Student: A tryptophan on a loop marks this site on thioredoxin from Gammaproteobacteria, and a 94-residue minibinder is modelled against it.

The target: MGIDGERYISGDNMKSLLKFEADWCGPCQQLKPIVKQHISDHPDVVLDTVNVDDPQRADLVVEHGVRAIPTLVLLEDGEVKARHQSTLPAPQLDVFVSQ

The starting binder: GEEEEEEEDDEEFIELLKEFAKELKENGLEWLVELLLEFLKRGKSREYIVYILAIHLDDEDAEAFWDEAEERGMSPKEMLKALRRIWREKAKKG

The two are predicted to dock like this:
């Protein structure tokens, strides 16, 4: 039974979006407001932003085979569902996250 | 055998990295050298060092680098040599 029905639709699907970026990355700056708006519109999606220049998080770069930024990795219940390299417009982000 | 070979590769990798870092500093990329030093202080492998250098390339250069590295089965030392070459070419344009 849901503790707070308003917090969770069902609690069965945990979608996470890993966003790999860096401060010096121009396309990353373009993607930032797009992702921020998507997360605002879809509170069931958890955003984890990974700065590739952060030594504490850099192991994730290798773990997920990230070779270019920005890169988005869609996780559902802890499993990789999809990956996308480079920036993308909001409609394409909606399609990507809906997988 | 393998232990001696690894120690020689580590020494060669470190010497190459030192020369590369000097070149990076001379070209205004001291911030990248500081990042690499932080990774080394944290005990990150030679592979992580290579990944960080590669991800700071332009997308086209990074893609070409990884395609070549995979095709040739490059070692971390070989990858560092290739990265140094790419950065040297970028510096020549200045």
């Amino acid at each position: 039974m849901g503790i707070d029905g308003e917090r969770y639709i069902s609690g069965d699907n945990m979608k996470s979006l890993l966003k790999f970026e860096a401060d010096w990355c121009g396309p990353c700056q373009q993607l930032k407001p797009i992702v921020k708006q998507h997360i605002s519109d879809h509170p069931d999606v958890v955003l984890d932003t990974v700065n590739v220049d952060d030594p504490q998080r850099a192991d994730l770069v290798v773990e997920h085979g990230v070779r270019a930024i920005p890169t988005l990795v869609l996780l559902e219940d802890g499993e990789v569902k999809a990956r996308h390299q480079s920036t993308l417009p909001a409609p394409q982000l909606d399609v990507f996250v809906s997988q | 055998g393998e232990e001696e070979e690894e120690e020689e590769d580590d020494e060669e990798f470190i010497e190459l990295l030192k020369e590369f870092a000097k070149e990076l500093k001379e070209n205004g990329l001291e911030w990248l050298v500081e990042l690499l030093l932080e990774f080394l202080k944290r005990g990150k492998s030679r592979e992580y060092i290579v990944y960080i250098l590669a991800i700071h390339l332009d997308d086209e250069d990074a893609e070409a680098f990884w395609d070549e590295a995979e095709e040739r089965g490059m070692s971390p030392k070989e990858m560092l040599k290739a990265l140094r070459r790419i950065w040297r070419e970028k510096a020549k344009k200045g």

What surrounds that tryptophan?

Tutor: Besides Trp24, the target offers a loop from Val52 to Gln56, a helix bearing Ala58, Val61 and Val62, and another loop from Val66 to Ile69. Every structure and outcome we discuss is computed, and none is measured.

Student: Binder Phe39 touches target Pro55 and Ala58, while binder Arg42 and Tyr51 meet target Pro55 and Val62, respectively. How would F39R+R42K+Y51F change the interaction?

Tutor: It is predicted to weaken it. No reliable pose emerges, so contacts cannot explain the loss.

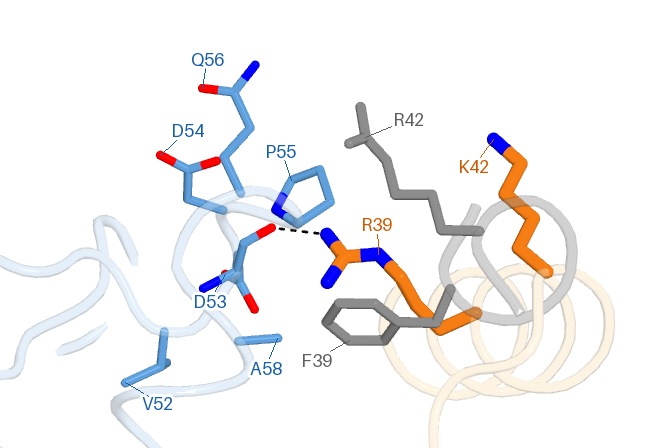
F39R+R42K near target Asp53, Pro55 and Ala58, with old side chains gray, new ones orange and target residues blue. These views use one predicted model apiece and draw its polar contacts as dashes; the text follows the consensus of the predictions, so the two can differ.

Student: Binder Asn27, in helix 1, has no lasting target contact. How does N27Y look for binding?

Tutor: Promising: predicted binding improves, and this becomes the parent sequence. The tyrosine makes no steady contact either, but binder Tyr48 gains a hydrogen bond to the backbone of target Val52, among other shifts. The effect is probably indirect.

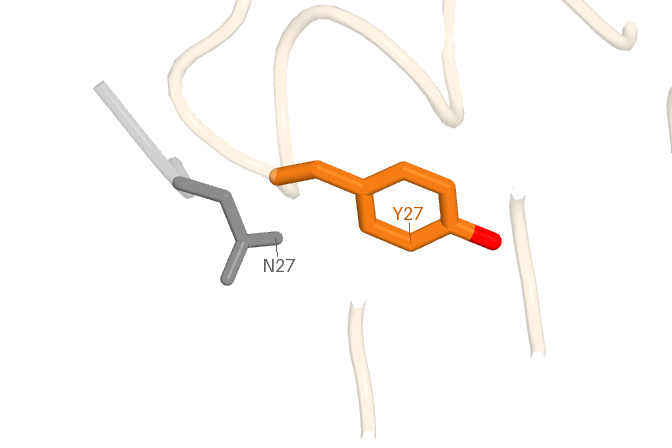
N27Y, with no target residue close enough to draw.

Student: Binder Tyr51 now touches target Val61, Gly65 and Val66, and binder Ile55 touches target Val52, Arg67 and Ala68. Which binds more strongly, Y51T+I55A or the parent sequence?

Tutor: The parent sequence, by a wide predicted margin. The variant cannot be placed with confidence. Shrinking both side chains plausibly removes too much nonpolar contact.

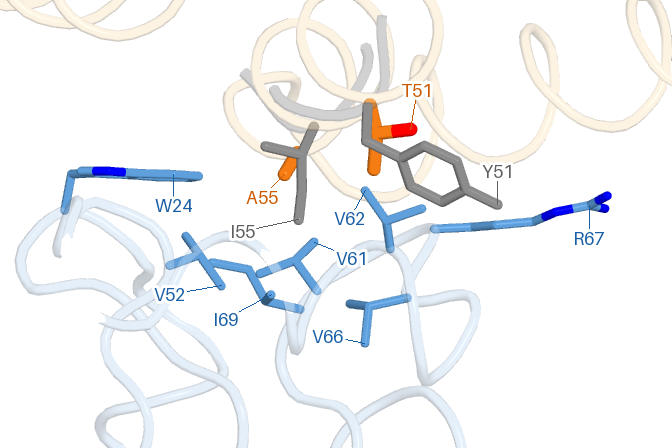
Y51T+I55A near target Val52, Val61, Val66 and Arg67.

Student: Binder Glu5 has no stable partner on the target. Verdict on E5V?

Tutor: Neutral in the prediction, so it is dropped. Valine finds no partner either, though some contacts shift elsewhere.

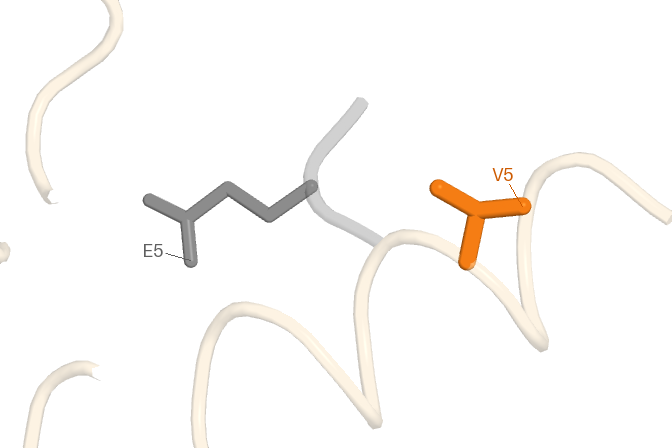
E5V, with the old binder laid onto the new pose and no target residue near enough to show.

Student: Binder Glu38 rests on target Pro55, and binder Glu70 lies against target Arg67, forming a salt bridge. Would E38K+E70D strengthen the grip?

Tutor: Yes, modelled binding strengthens, and both mutations are kept. The shorter aspartate retains the bridge, the lysine only grazes the proline, and binder Tyr48 switches its hydrogen bond to target Asp59. Lysine may suit this acidic stretch of the target, but neither mutation is tested alone.

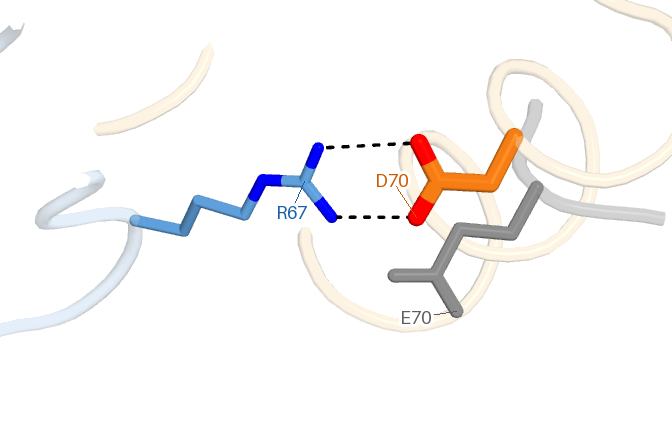
E70D beside target Arg67.

Student: Binder Arg42 touches target Pro55 and Gln56, and binder Ile55 still meets target Val52, Arg67 and Ala68. Does R42F+I55T give the target a stronger partner?

Tutor: No, a far weaker one is predicted. Phenylalanine keeps the old contacts, while threonine merely brushes target Trp24, Arg67 and Ile69. A small polar side chain probably fills that patch poorly, though either mutation could contribute.

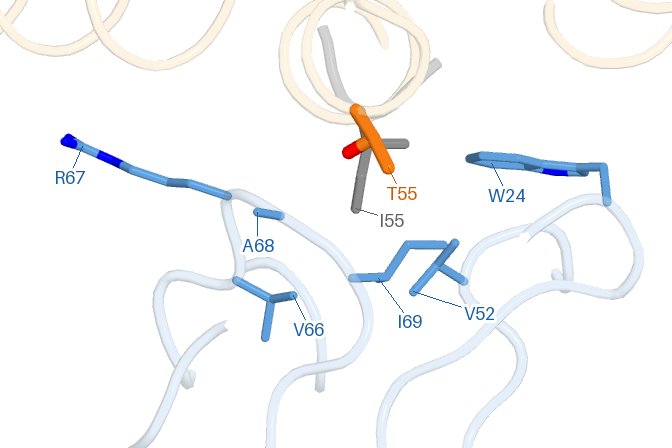
I55T among target Trp24, Val52, Arg67 and Ile69.

Student: Binder Phe39 lies against target Asp53, Pro55 and Ala58, while binder Glu11 and Trp31 currently lack steady contacts. How would E11R+W31E+F39A change the interaction?

Tutor: It is expected to strengthen it, and all three join the parent sequence. Alanine hardly reaches target Pro55, but binder Leu35 and Lys38 settle against that proline, and binder Lys44 hydrogen-bonds to its backbone. Removing the ring may let these neighbours approach, although this variant cannot apportion credit.

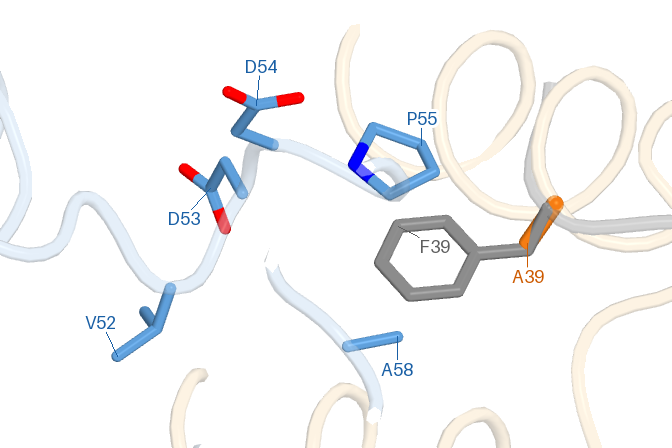
F39A near target Asp53, Pro55 and Ala58.

Student: Binder Ala39 skims target Pro55, binder Ile55 contacts target Trp24, Val52, Val66, Arg67 and Ile69, and binder Trp66 leans on that arginine. How does A39L+I55L+W66Y look?

Tutor: Poor: computed binding deteriorates sharply, with no trustworthy pose. All three positions remain largely hydrophobic, so shape may be the problem, but the culprit is unclear.

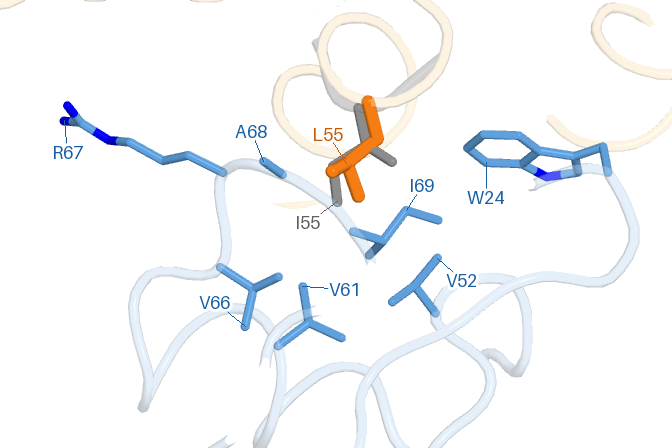
I55L among target Trp24, Val52, Val66, Arg67 and Ile69.

Student: Binder Tyr51 spans target Val61, Val62, Gly65, Val66 and Arg67. How does Y51L rank against the parent sequence?

Tutor: The variant appears stronger in the prediction and is carried forward. Leucine keeps only target Val61, Val62 and Arg67. A compact aliphatic side chain may fit the two valines more comfortably.

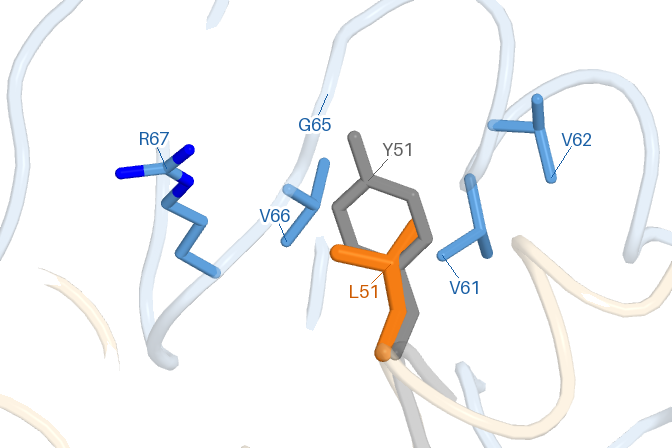
Y51L beside target Val61, Val62 and Arg67.

Student: Binder Glu47 touches target Val62. Verdict on E47L?

Tutor: Neutral, as modelled, so glutamate stays. Leucine touches the same valine, suggesting that glutamate's carbon chain already does that job.

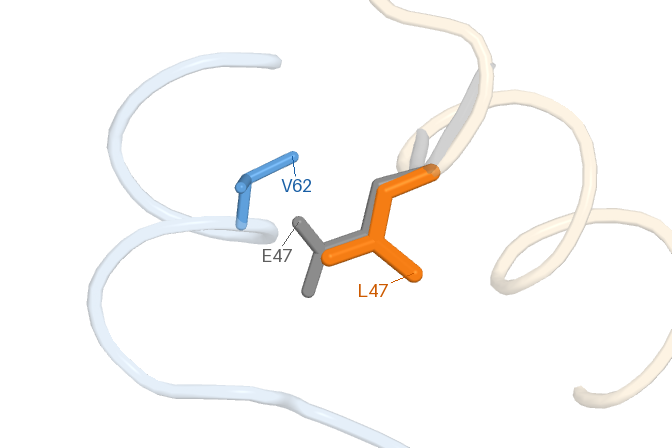
E47L beside target Val62.

Student: Neither Lys18 nor Ala39 of the binder now holds a target contact. Would K18R+A39F tighten the grip?

Tutor: No, the predicted grip is much weaker. The ring reaches target Asp53 and Pro55, while binder Leu35 and Tyr48 lose that proline. It may be crowding them out.

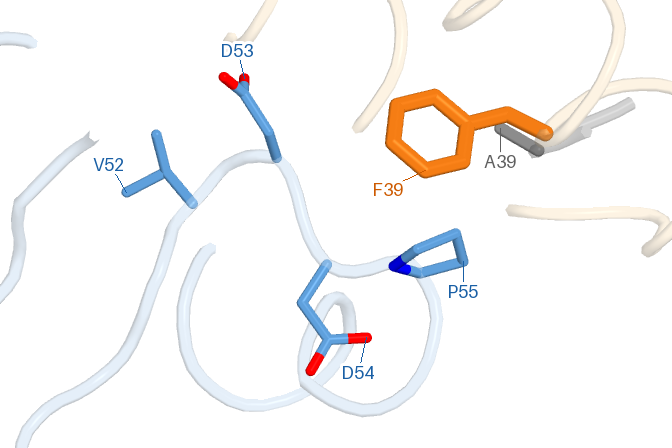
A39F near target Asp53 and Pro55.

Student: Binder Arg72 makes no regular contact with the target. Does R72K make a stronger partner?

Tutor: No, an equivalent one by computation, and it is not kept. Lysine preserves the charge and likewise finds nothing to hold.

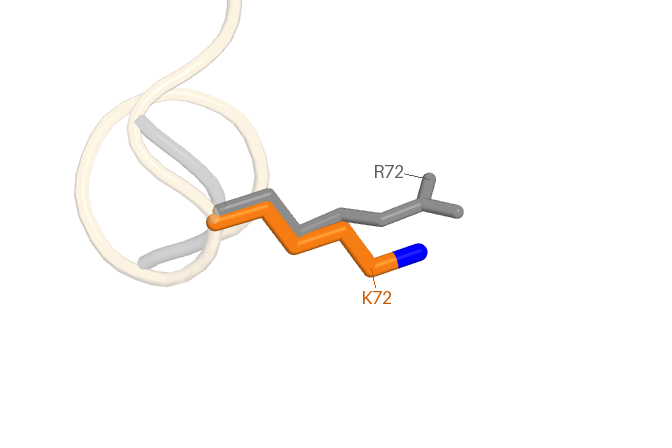
R72K, with no target residue within drawing range.

Student: Binder Gly1 has no steady contact, and binder Ile52 sits against target Val52. How would G1P+I52V change the interaction?

Tutor: It likely wouldn't, according to the prediction, so the parent sequence stands. The new valine only skims target Val52 and Asp53, which suggests that isoleucine's extra carbon adds little.

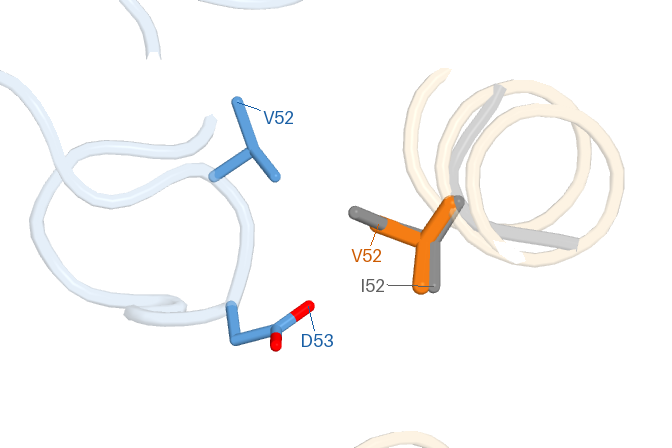
Binder I52V near target Val52 and Asp53.

Student: Binder Ile55 retains its broad patch, while binder His56 rests on target Trp24 and hydrogen-bonds to target Asp53. How does I55M+H56R look?

Tutor: Unremarkable, with predicted binding unchanged, and neither is adopted. Methionine covers the same patch except target Ile69. Arginine keeps the tryptophan contact and forms a salt bridge with the aspartate. Both seem to preserve the necessary chemistry.

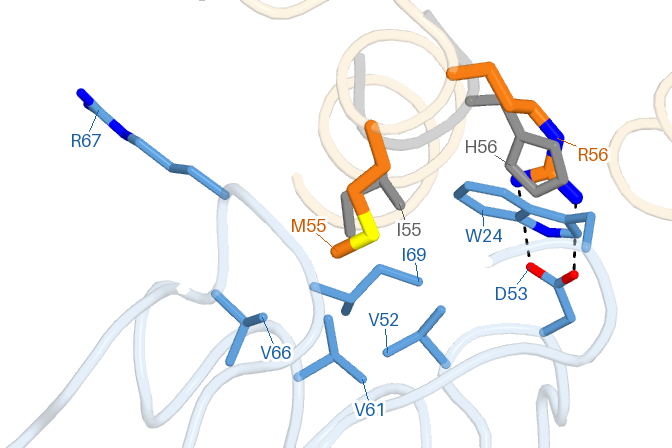
I55M+H56R among target Trp24, Val52, Asp53 and Arg67.

Student: How does H56R alone rank, replacing the histidine that meets target Trp24 and Asp53?

Tutor: The two look equivalent in the model, so histidine stays. The salt bridge forms again, but binder Ile52 and Ile55 lose touch with target Val52, perhaps offsetting it.

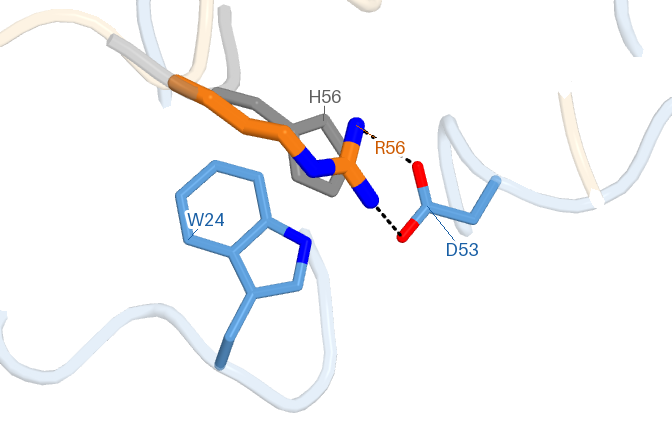
H56R beside target Trp24 and Asp53.

Student: Binder Ala39, Asp61 and Lys90 all lack lasting target contacts. Verdict on A39F+D61Y+K90V?

Tutor: Detrimental to predicted binding. Of the three, only phenylalanine engages the target, at Asp53 and Pro55. Binder Leu35 and Tyr48 again lose the proline, consistent with crowding.

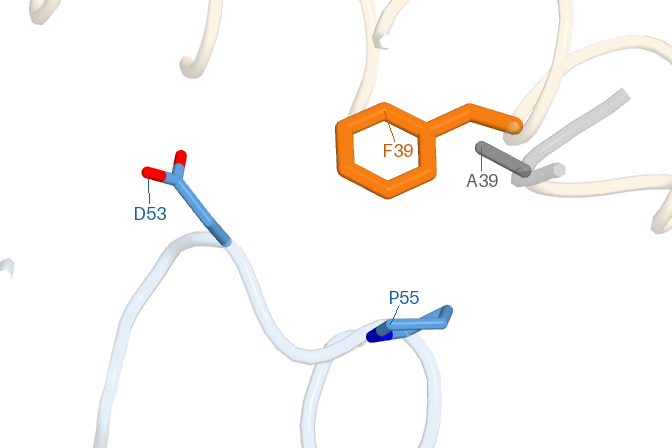
A39F beside target Asp53 and Pro55.

Student: Binder Lys44 touches target Pro55 and Ala58 and hydrogen-bonds to the proline's backbone. Binder Leu51 meets target Val61, Val62 and Arg67. Would K44E+L51Y strengthen the grip?

Tutor: No, computed binding stays roughly where it is, and the parent sequence remains. Glutamate loses the hydrogen bond and sits near the like charge of target Asp59, while tyrosine regains target Gly65 and Val66. Given leucine's earlier advantage, you might expect a loss. New contacts from binder Arg42 to target Pro55 and Gln56 may compensate.

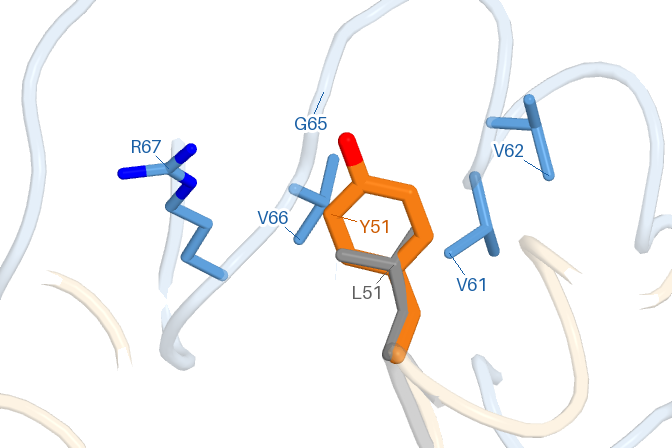
L51Y near target Val61, Val62, Gly65, Val66 and Arg67.

Student: With binder Ala39 making no steady contact, does A39F alone give the target a stronger partner?

Tutor: No, a far weaker one in the prediction. The ring touches target Pro55, and binder Lys38 and Tyr48 lose their hold on it. This pins the loss on one mutation, whose bulk probably displaces more useful contacts.

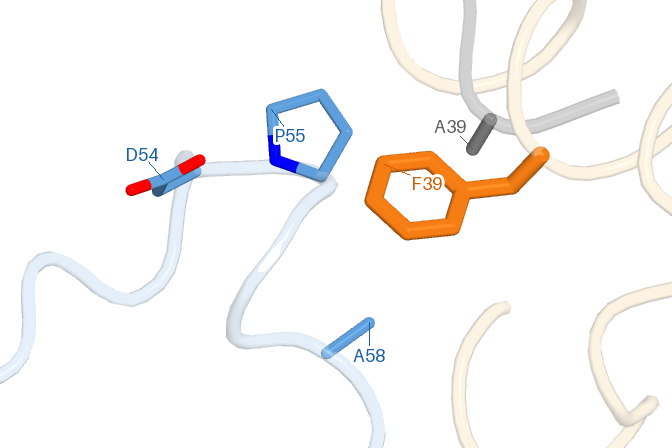
A39F near target Asp54, Pro55 and Ala58.

Student: Binder His56 still meets target Trp24 and Asp53. How would H56W change the interaction?

Tutor: It is predicted to weaken it greatly. Tryptophan touches both residues and keeps the hydrogen bond, so the contacts don't explain this. Since flexible arginine is tolerated, a large rigid ring may be hard to accommodate.

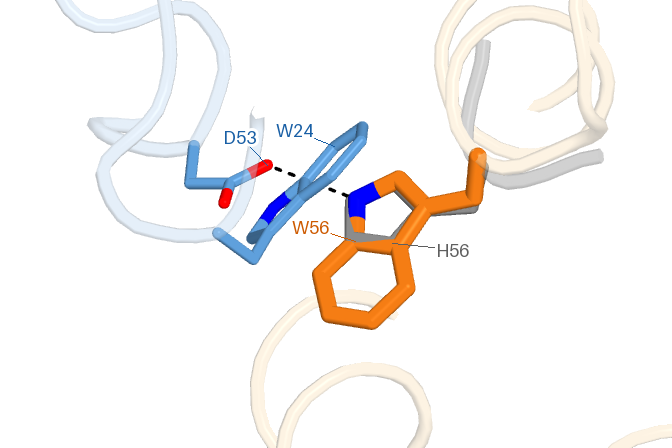
H56W beside target Trp24 and Asp53.

Student: Which design comes out best overall?

Tutor: The one carrying E11R+N27Y+W31E+E38K+F39A+Y51L+E70D. It is predicted to bind far better than the starting design, with a confidently modelled interface.

Its sequence: GEEEEEEEDDREFIELLKEFAKELKEYGLEELVELLLKALKRGKSREYIVLILAIHLDDEDAEAFWDEADERGMSPKEMLKALRRIWREKAKKG

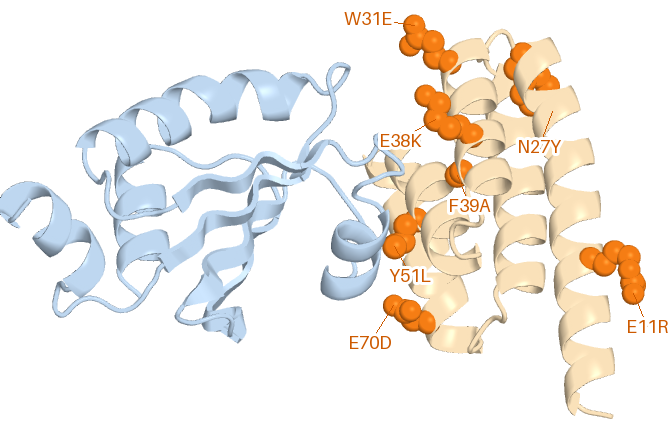
The final complex, with the target pale blue, the binder pale orange and side chains that differ from the start as orange spheres.

Student: So what does this target want from a binder?

Tutor: The predictions favor an interface centred on binder helix 3. Position 55 suits isoleucine, or apparently methionine, against target Trp24, Val52 and the Arg67 loop. Position 51 suits leucine against target Val61 and Val62. Position 56 takes histidine or arginine, which can lie on target Trp24 while bonding to target Asp53.

Around that centre, the favored design holds target Arg67 with binder Trp66 and Asp70. It also keeps position 39 small, seemingly letting binder Leu35, Lys38, Lys44 and Tyr48 gather around target Pro55.

The predictions argue against phenylalanine at binder position 39 and tryptophan at 56. Alanine, threonine and leucine at 55 are also suspect, though each appears only alongside other mutations.